This site asked a binder to cover an oily helical surface, rich in phenylalanine and leucine, while also accommodating the charged side chains and exposed backbone at its edges. It belongs to the ATPase component of an ABC-type multidrug transport system from Dictyoglomus thermophilum.

Target sequence: MEYFTARENLFFFSQLYGISLKEARKKIEFYIKEFSLSGRAESLLNTLSTGEKQRLQLIGGLINDPKVLFLEEPIVGLDVGSARLIRNYMKEWIKDGNRTVILTTHYLS

The starting design, a 63-residue minibinder: MPLYLIRVRVELPRDGKRLVMTLAPTVRSQAEIDRIVANLRRVAEGMADGPVKITVSKPRRIN

The two are predicted to dock like this:
Amino acid sequence: MEYFTARENLFFFSQLYGISLKEARKKIEFYIKEFSLSGRAESLLNTLSTGEKQRLQLIGGLINDPKVLFLEEPIVGLDVGSARLIRNYMKEWIKDGNRTVILTTHYLS
Amino acid sequence: MPLYLIRVRVELPRDGKRLVMTLAPTVRSQAEIDRIVANLRRVAEGMADGPVKITVSKPRRIN
Repeated sequence: MEYFTARENLFFFSQLYGISLKEARKKIEFYIKEFSLSGRAESLLNTLSTGEKQRLQLIGGLINDPKVLFLEEPIVGLDVGSARLIRNYMKEWIKDGNRTVILTTHYLS
Repeated sequence: MPLYLIRVRVELPRDGKRLVMTLAPTVRSQAEIDRIVANLRRVAEGMADGPVKITVSKPRRIN
């Protein structure tokens, strides 16, 4: 079983909602830079760190410009740097007041 | 208004290999699921050199 590259993965995410190929390419490049993944775009998904995979999933959720973003345990198991980057971006993303983040956590206690 | 999470698994053959991807979109209706599956099939068929398999999980309500 082989994996897609990070870029191919984002392309599939972009096509969930039917945006044009040109628009998809622009958004993918923007988000890859925004989330510090520029050097990893051509890497296979299975070679990405947990933090890099989580950032990629976040991009997948953002690529269609949603008003509501659902995140399942977005920072669990991440290093401090990756967690801070995600928190800071989400803080900026909701800043204009027209966007909502819904978080789900799973506790085993 | 109910919101659901689904998992969609896409498998396709390409260059003698089987490639796999899983996506976890949120949906509000079966019509949205059907549209997502159609979009993914179109893209996957453009990449694949053989039959594409798409599997959808049972929807899970998240609100």

Every structure and outcome here was computed by a predictive model, and none was measured in a laboratory.

At the start, the binder's second strand formed backbone hydrogen bonds with target Glu2. That strand and the binder's helix covered target Phe12 and Leu16, while the first and fourth strands reached target Phe70. This was the initial working design.

In trial 1, R14A+N39V was predicted to shift binding very unfavorably. Binder Arg14, on the first strand, had formed a salt bridge with target Glu8, and Asn39, on the helix, had hydrogen-bonded to the backbone of target Leu16. Neither new side chain could replace those bonds, and the model could not place the variant reliably.

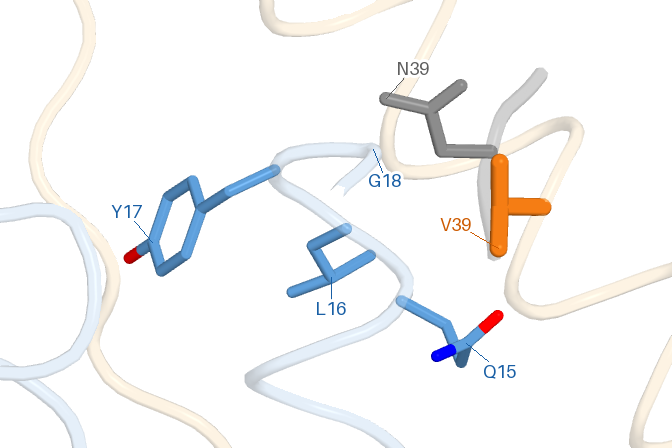
N39V near target Gln15, Leu16 and Tyr17, with the old side chain gray, the new one orange and target residues blue. Dashes in these pictures mark polar contacts in a single prediction; the discussion ignores those that don't recur across predictions.

Trial 2 tested N39V alone, which was predicted to hinder binding severely. The pose was again uncertain, so this edit sufficed without R14A. Valine cannot hydrogen-bond through its side chain and suits helices poorly, and either could have mattered.

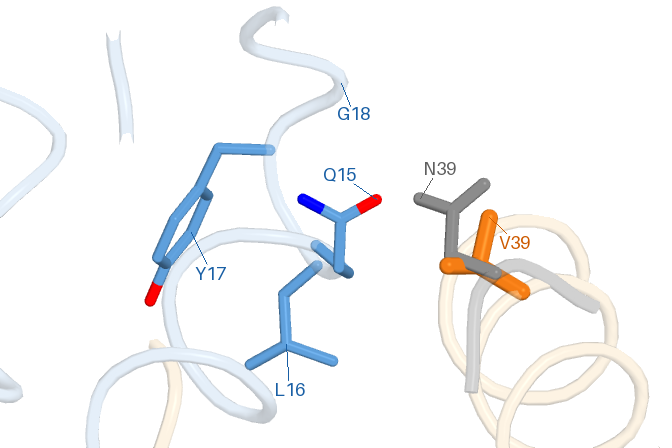
N39V beside target Gln15, Leu16, Tyr17 and Gly18.

With V43T in trial 3, predicted affinity rose greatly, and the variant became the working design. Threonine at this binder helix position touched target Phe11, Phe12 and Gln15, just as valine had. Elsewhere, binder Glu32 gained a hydrogen bond to target Tyr17, and binder Met47 left target Phe4. A hydroxyl may suit the polar neighborhood of Gln15, though the local contacts did not explain so large a gain.

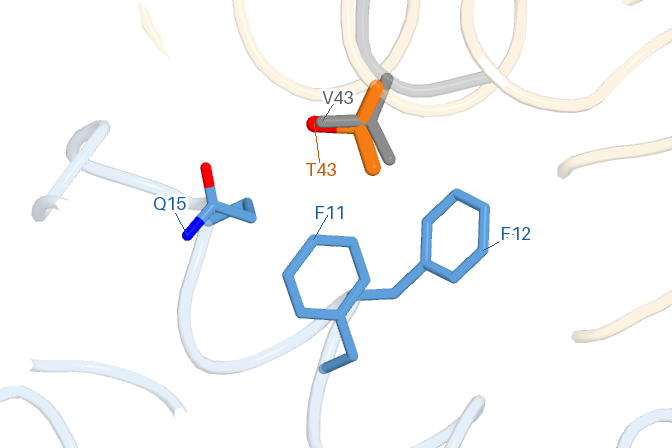
V43T among target Phe11, Phe12 and Gln15.

In trial 4, the complex bearing L19Y+L23G+I62V was predicted to be far looser than that of the working design. On the binder's second strand, Leu19 had lain against target Glu2 and Phe4, and Leu23 against target Phe12 and Phe13. Binder Ile62 had touched target Phe70. No dependable pose emerged. Glycine plausibly uncovered the aromatic rings and loosened the strand, but its effect was not isolated.

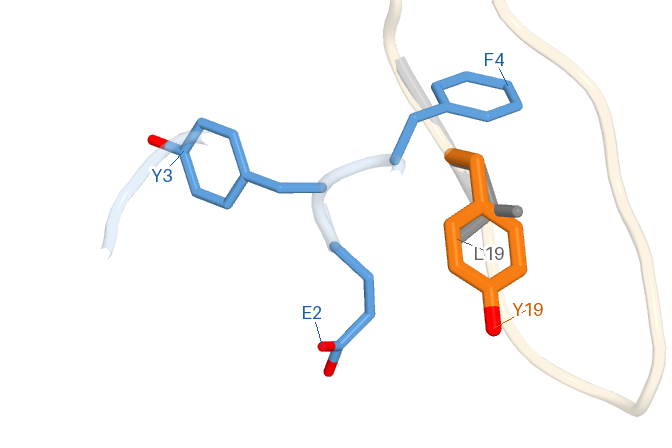
L19Y, laid onto the earlier design's pose, near target Glu2, Tyr3 and Phe4.

In trial 5, I62V alone did essentially nothing to predicted binding and was not kept. The shorter side chain on the binder's fourth strand still reached target Phe70, suggesting that trial 4's loss came from its other edits.

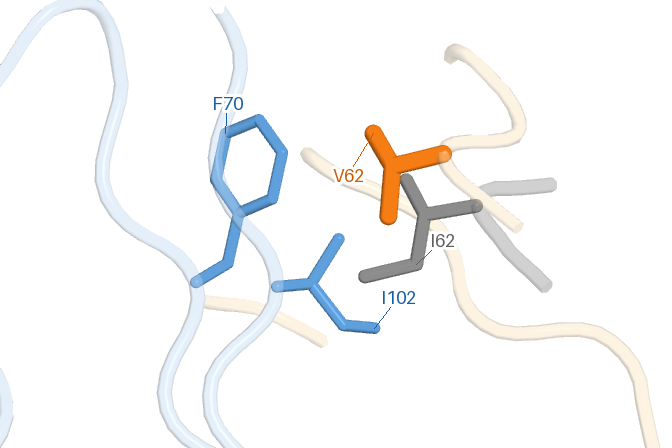
I62V near target Phe70 and Ile102.

Trial 6 placed E11W+P25D+T26I in the working design and shifted predicted binding very unfavorably. All were light contacts: binder Glu11 had grazed target Met1, while in a binder loop Pro25 had brushed target Leu16 and Thr26 had brushed target Tyr17 and Phe70. The variant had no trustworthy pose. Trading a rigid proline for a charge beside leucine may have been costly, as may the added bulk elsewhere.

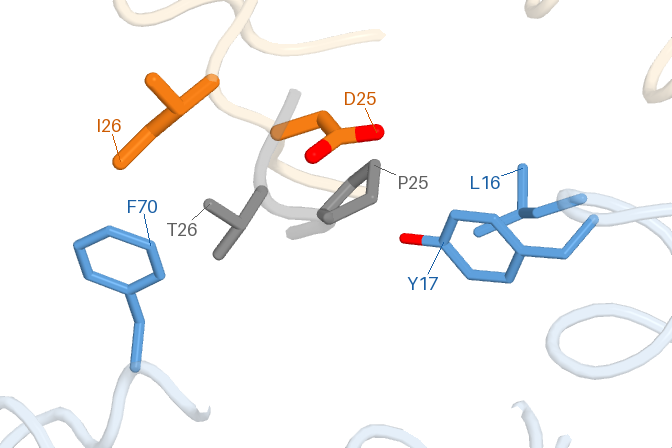
T26I and P25D near target Leu16, Tyr17 and Phe70.

In trial 7, L12I was predicted to hinder binding badly. Isoleucine on the binder's first strand kept leucine's contact with target Phe4, and binder Pro25 settled against target Leu16. However, binder Arg18 lost its backbone hydrogen bond to target Glu2. Moving the side chain's branch closer to the backbone may have disturbed the neighboring strand's pairing with the target.

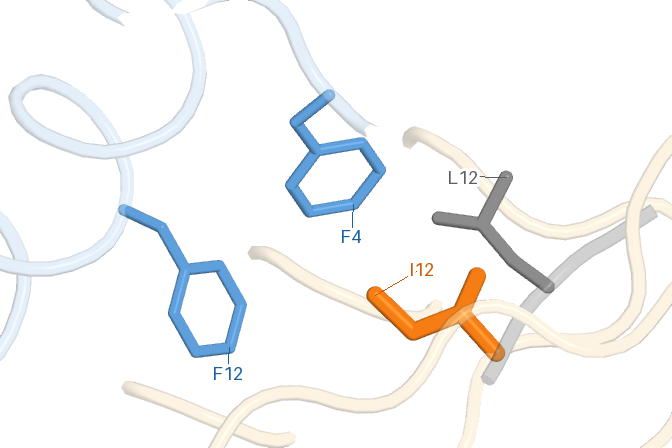
L12I beside target Phe4 and Phe12.

As a result of L40V in trial 8, predicted affinity fell steeply. From the binder's helix, Leu40 had rested firmly on target Phe12 and Leu16, which valine only skimmed. Binder Met47 regained target Phe4, but binder Glu32 lost its hydrogen bond to target Tyr17. Valine was probably too short to fill this hydrophobic space.

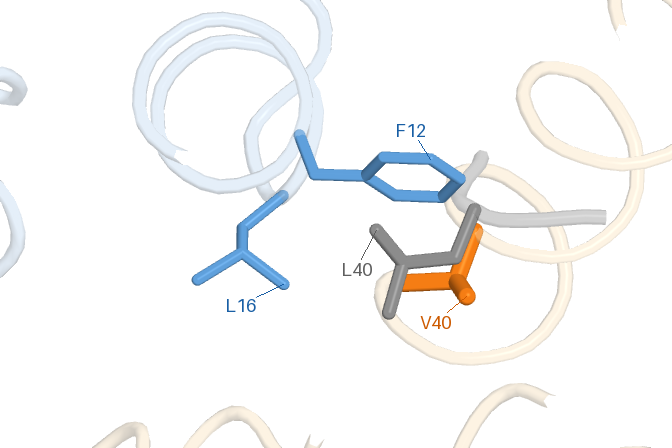
L40V next to target Phe12 and Leu16.

The complex bearing L3P+L19Y, in trial 9, was predicted to be looser than that of the working design. Binder Tyr19 kept leucine's partners, target Glu2 and Phe4, while position 3 on the first strand moved from target Val68 to Phe70. Despite new contacts by binder Pro25 and Met47, binder Leu5, Ile36 and Leu40 lost target Phe70, Leu16 and Phe12, respectively. Proline lacks the backbone hydrogen used in sheets and may have distorted the fold, though tyrosine could have contributed.

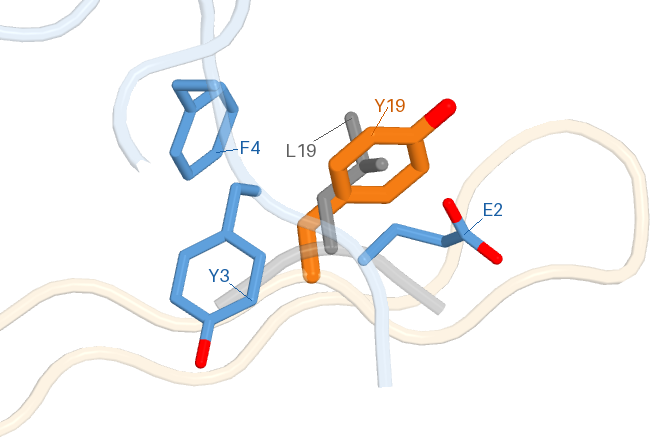
L19Y beside target Glu2, Tyr3 and Phe4.

In trial 10, A44G+N63L improved predicted binding and was carried into the working design. At the binder's C-terminus, leucine made a firm contact with target Ile102, which asparagine had only grazed. In the helix, glycine gave up most of alanine's contact with target Phe12. The new hydrophobic pairing was an appealing explanation, but neither edit was tested alone.

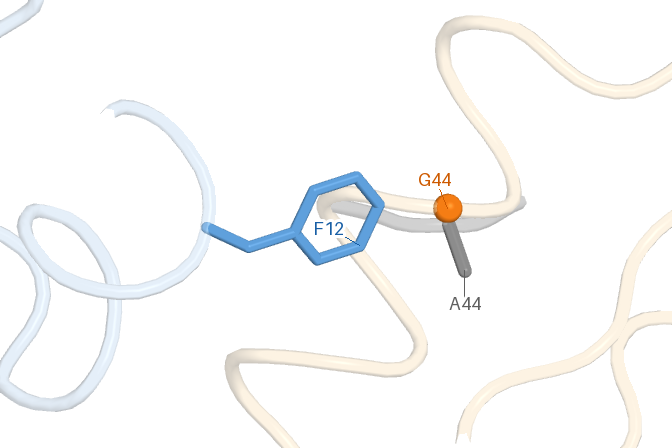
A44G beside target Phe12.

In trial 11, L5T+R14E+P25K moved predicted binding sharply in the unfavorable direction. Binder Leu5 had touched target Phe70, Arg14 had paired with target Glu8, and Pro25 had lain near target Leu16. The model found no convincing arrangement for the variant. Glutamate would be expected to repel Glu8, and the other edits brought polar groups toward oily surfaces, so several causes were possible.

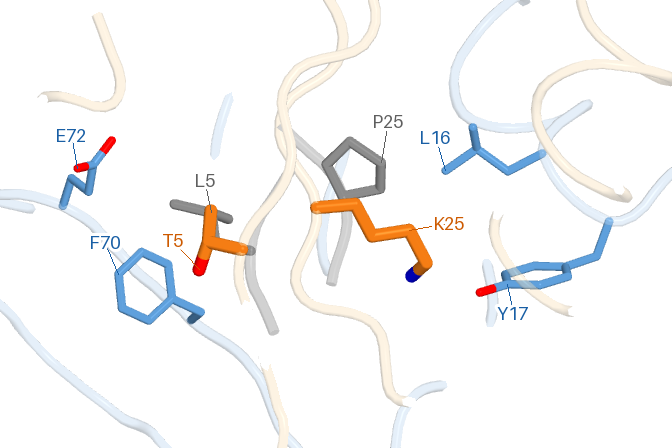
P25K and L5T, laid onto the earlier design's pose, near target Leu16, Tyr17, Phe70 and Glu72.

In trial 12, R14V+L23A was predicted to hinder binding greatly. Binder Val14 found no lasting partner to replace target Glu8, and Ala23 kept target Phe13 but lost Phe12. Binder Arg18 and Val20 both lost their backbone hydrogen bonds to target Glu2, and Arg18 also left target Met1. Shrinking these side chains apparently let the second strand slip.

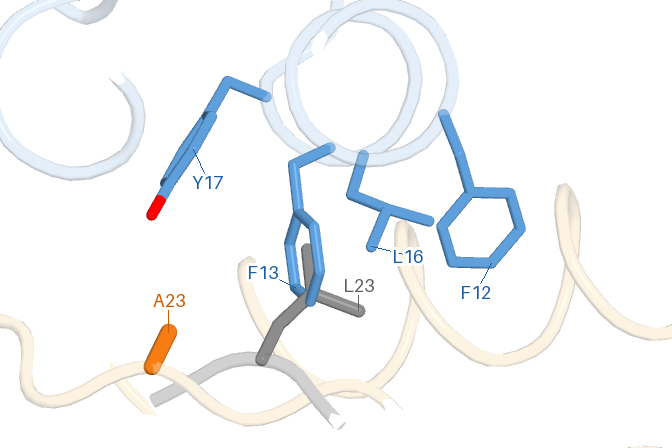
L23A near target Phe12, Phe13, Leu16 and Tyr17.

With K17R+E32K+G44A in trial 13, predicted affinity dropped heavily. On the binder's second strand, position 17 switched from target Glu2 to Tyr3, as did Leu19, and Arg18 lost target Met1 and its backbone bond to Glu2. On the helix, Lys32 lost glutamate's hydrogen bond to target Tyr17. Restored Ala44 met target Phe12 again, and binder Leu23 and Pro25 gained target Leu16. The extra packing seemingly could not offset the displaced strand and lost bond.

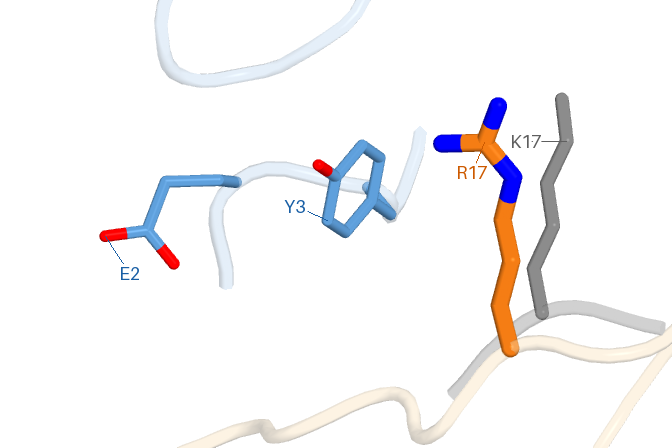
K17R beside target Glu2 and Tyr3.

In trial 14, the complex bearing R14M was predicted to be much looser than that of the working design. Methionine exchanged the salt bridge with target Glu8 for contact with target Phe4. Nearby packing rearranged: binder Leu12 gained target Phe12, Leu23 moved from Phe12 to Leu16, and Arg18 and Val20 left target Met1 and Tyr3, respectively. This isolated edit suggested that position 14 needed its positive charge, consistent with the alanine, glutamate and valine variants.

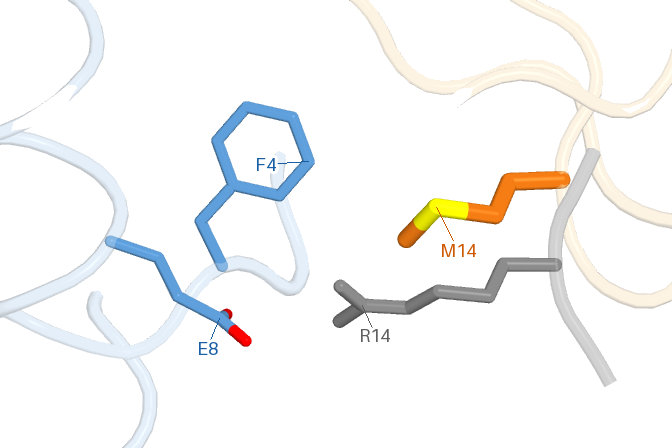
R14M near target Phe4 and Glu8.

In trial 15, L19Q+L23N+R42Q greatly reduced predicted binding. Binder Gln19 kept only target Phe4, Asn23 kept only target Phe13, and Gln42 on the helix lost arginine's faint contact with target Gln15 and Gly18. Some packing appeared elsewhere, but binder Lys17 and Arg18 came away from the target's N-terminus, breaking a backbone bond to Glu2. Amides were probably poor substitutes for leucines facing aromatic rings.

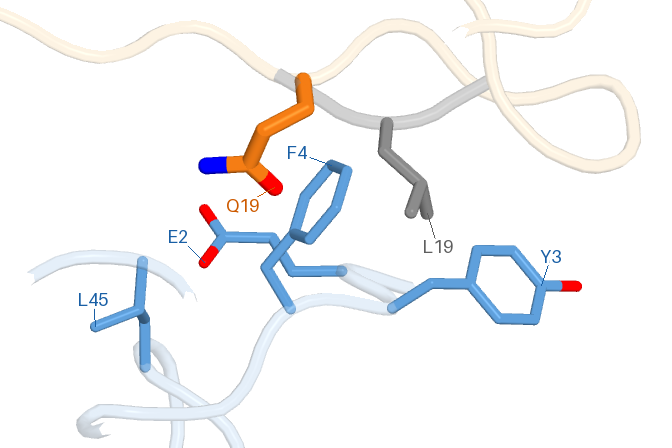
L19Q near target Glu2, Tyr3, Phe4 and Leu45.

Trial 16 retried I62V in the updated working design, where it left predicted binding about where it was. Binder Val62 still touched target Phe70, and binder Leu3 lost target Val68 at no evident cost. The edit was not kept.

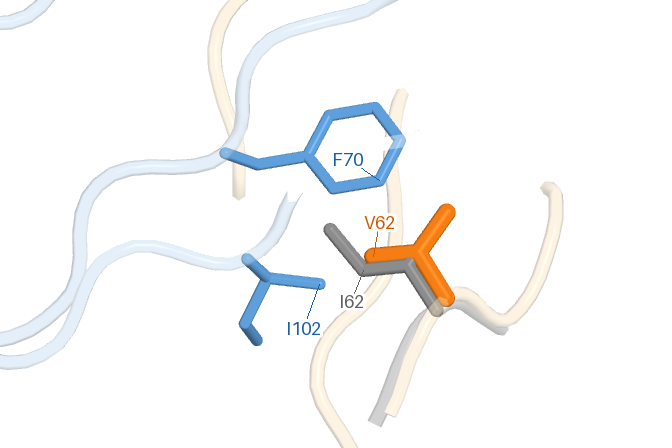
I62V beside target Phe70 and Ile102.

In trial 17, M21L+I36A+I62V was predicted to help binding and was adopted. On the binder's second strand, Leu21 kept methionine's contacts with target Phe4 and Phe12 but released the polar Asn9. On the helix, Ala36 kept target Leu16 and left Tyr17, as did binder Glu32. Binder Val62 stayed on target Phe70, and Leu3 left Val68. Binder Glu11, Leu23 and Pro25 gained target Met1, Leu16 and Phe13, respectively, so smaller side chains may have allowed closer seating. Because I62V had been neutral alone, the gain probably came from M21L, I36A or both.

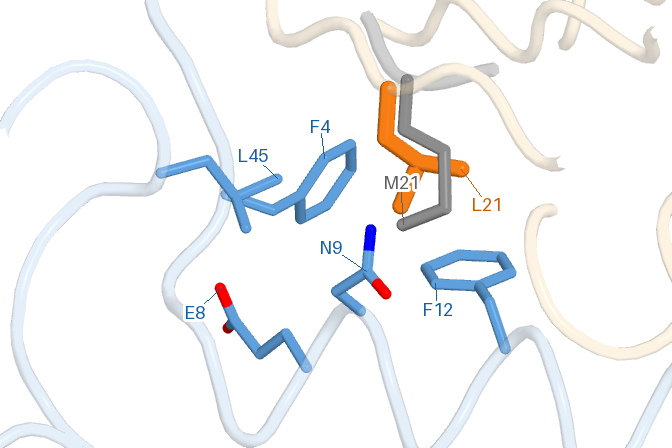
M21L among target Phe4, Glu8, Asn9, Phe12 and Leu45.

The best design overall carried M21L+I36A+V43T+A44G+I62V+N63L. It had a confidently modelled interface and was predicted to bind far better than the start.

Final sequence: MPLYLIRVRVELPRDGKRLVLTLAPTVRSQAEIDRAVANLRRTGEGMADGPVKITVSKPRRVL

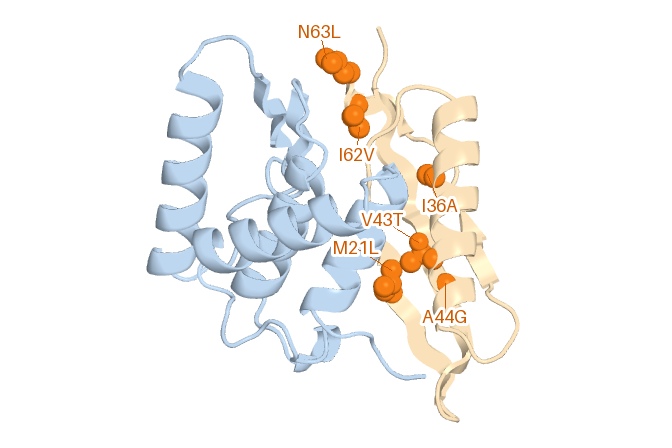
The whole final complex, with the target pale blue, the binder pale orange and side chains that differ from the start as orange spheres.

The predictions favored a hydrophobic center held by specific polar contacts. Single edits gave the firmest guidance: arginine at binder position 14 for target Glu8, asparagine at 39 for the backbone of target Leu16, threonine at 43 beside target Gln15, leucine at 12 against target Phe4, and leucine at 40 across target Phe12 and Leu16. Combined edits pointed less certainly to leucines at binder positions 19, 21 and 23 over the target's phenylalanines, small residues at 36 and 44, and leucine at 63 for target Ile102. Binder position 62 accepted isoleucine or valine against target Phe70, and the hydrogen bond from binder Glu32 to target Tyr17 appeared dispensable. The predictions argued against making positions 14 or 39 hydrophobic, putting beta-branched residues at 12 or 40, and placing tiny or polar residues at 23. They also favored preserving the backbone bonds from binder positions 18 and 20 to target Glu2, since every variant modelled with a break there fared far worse.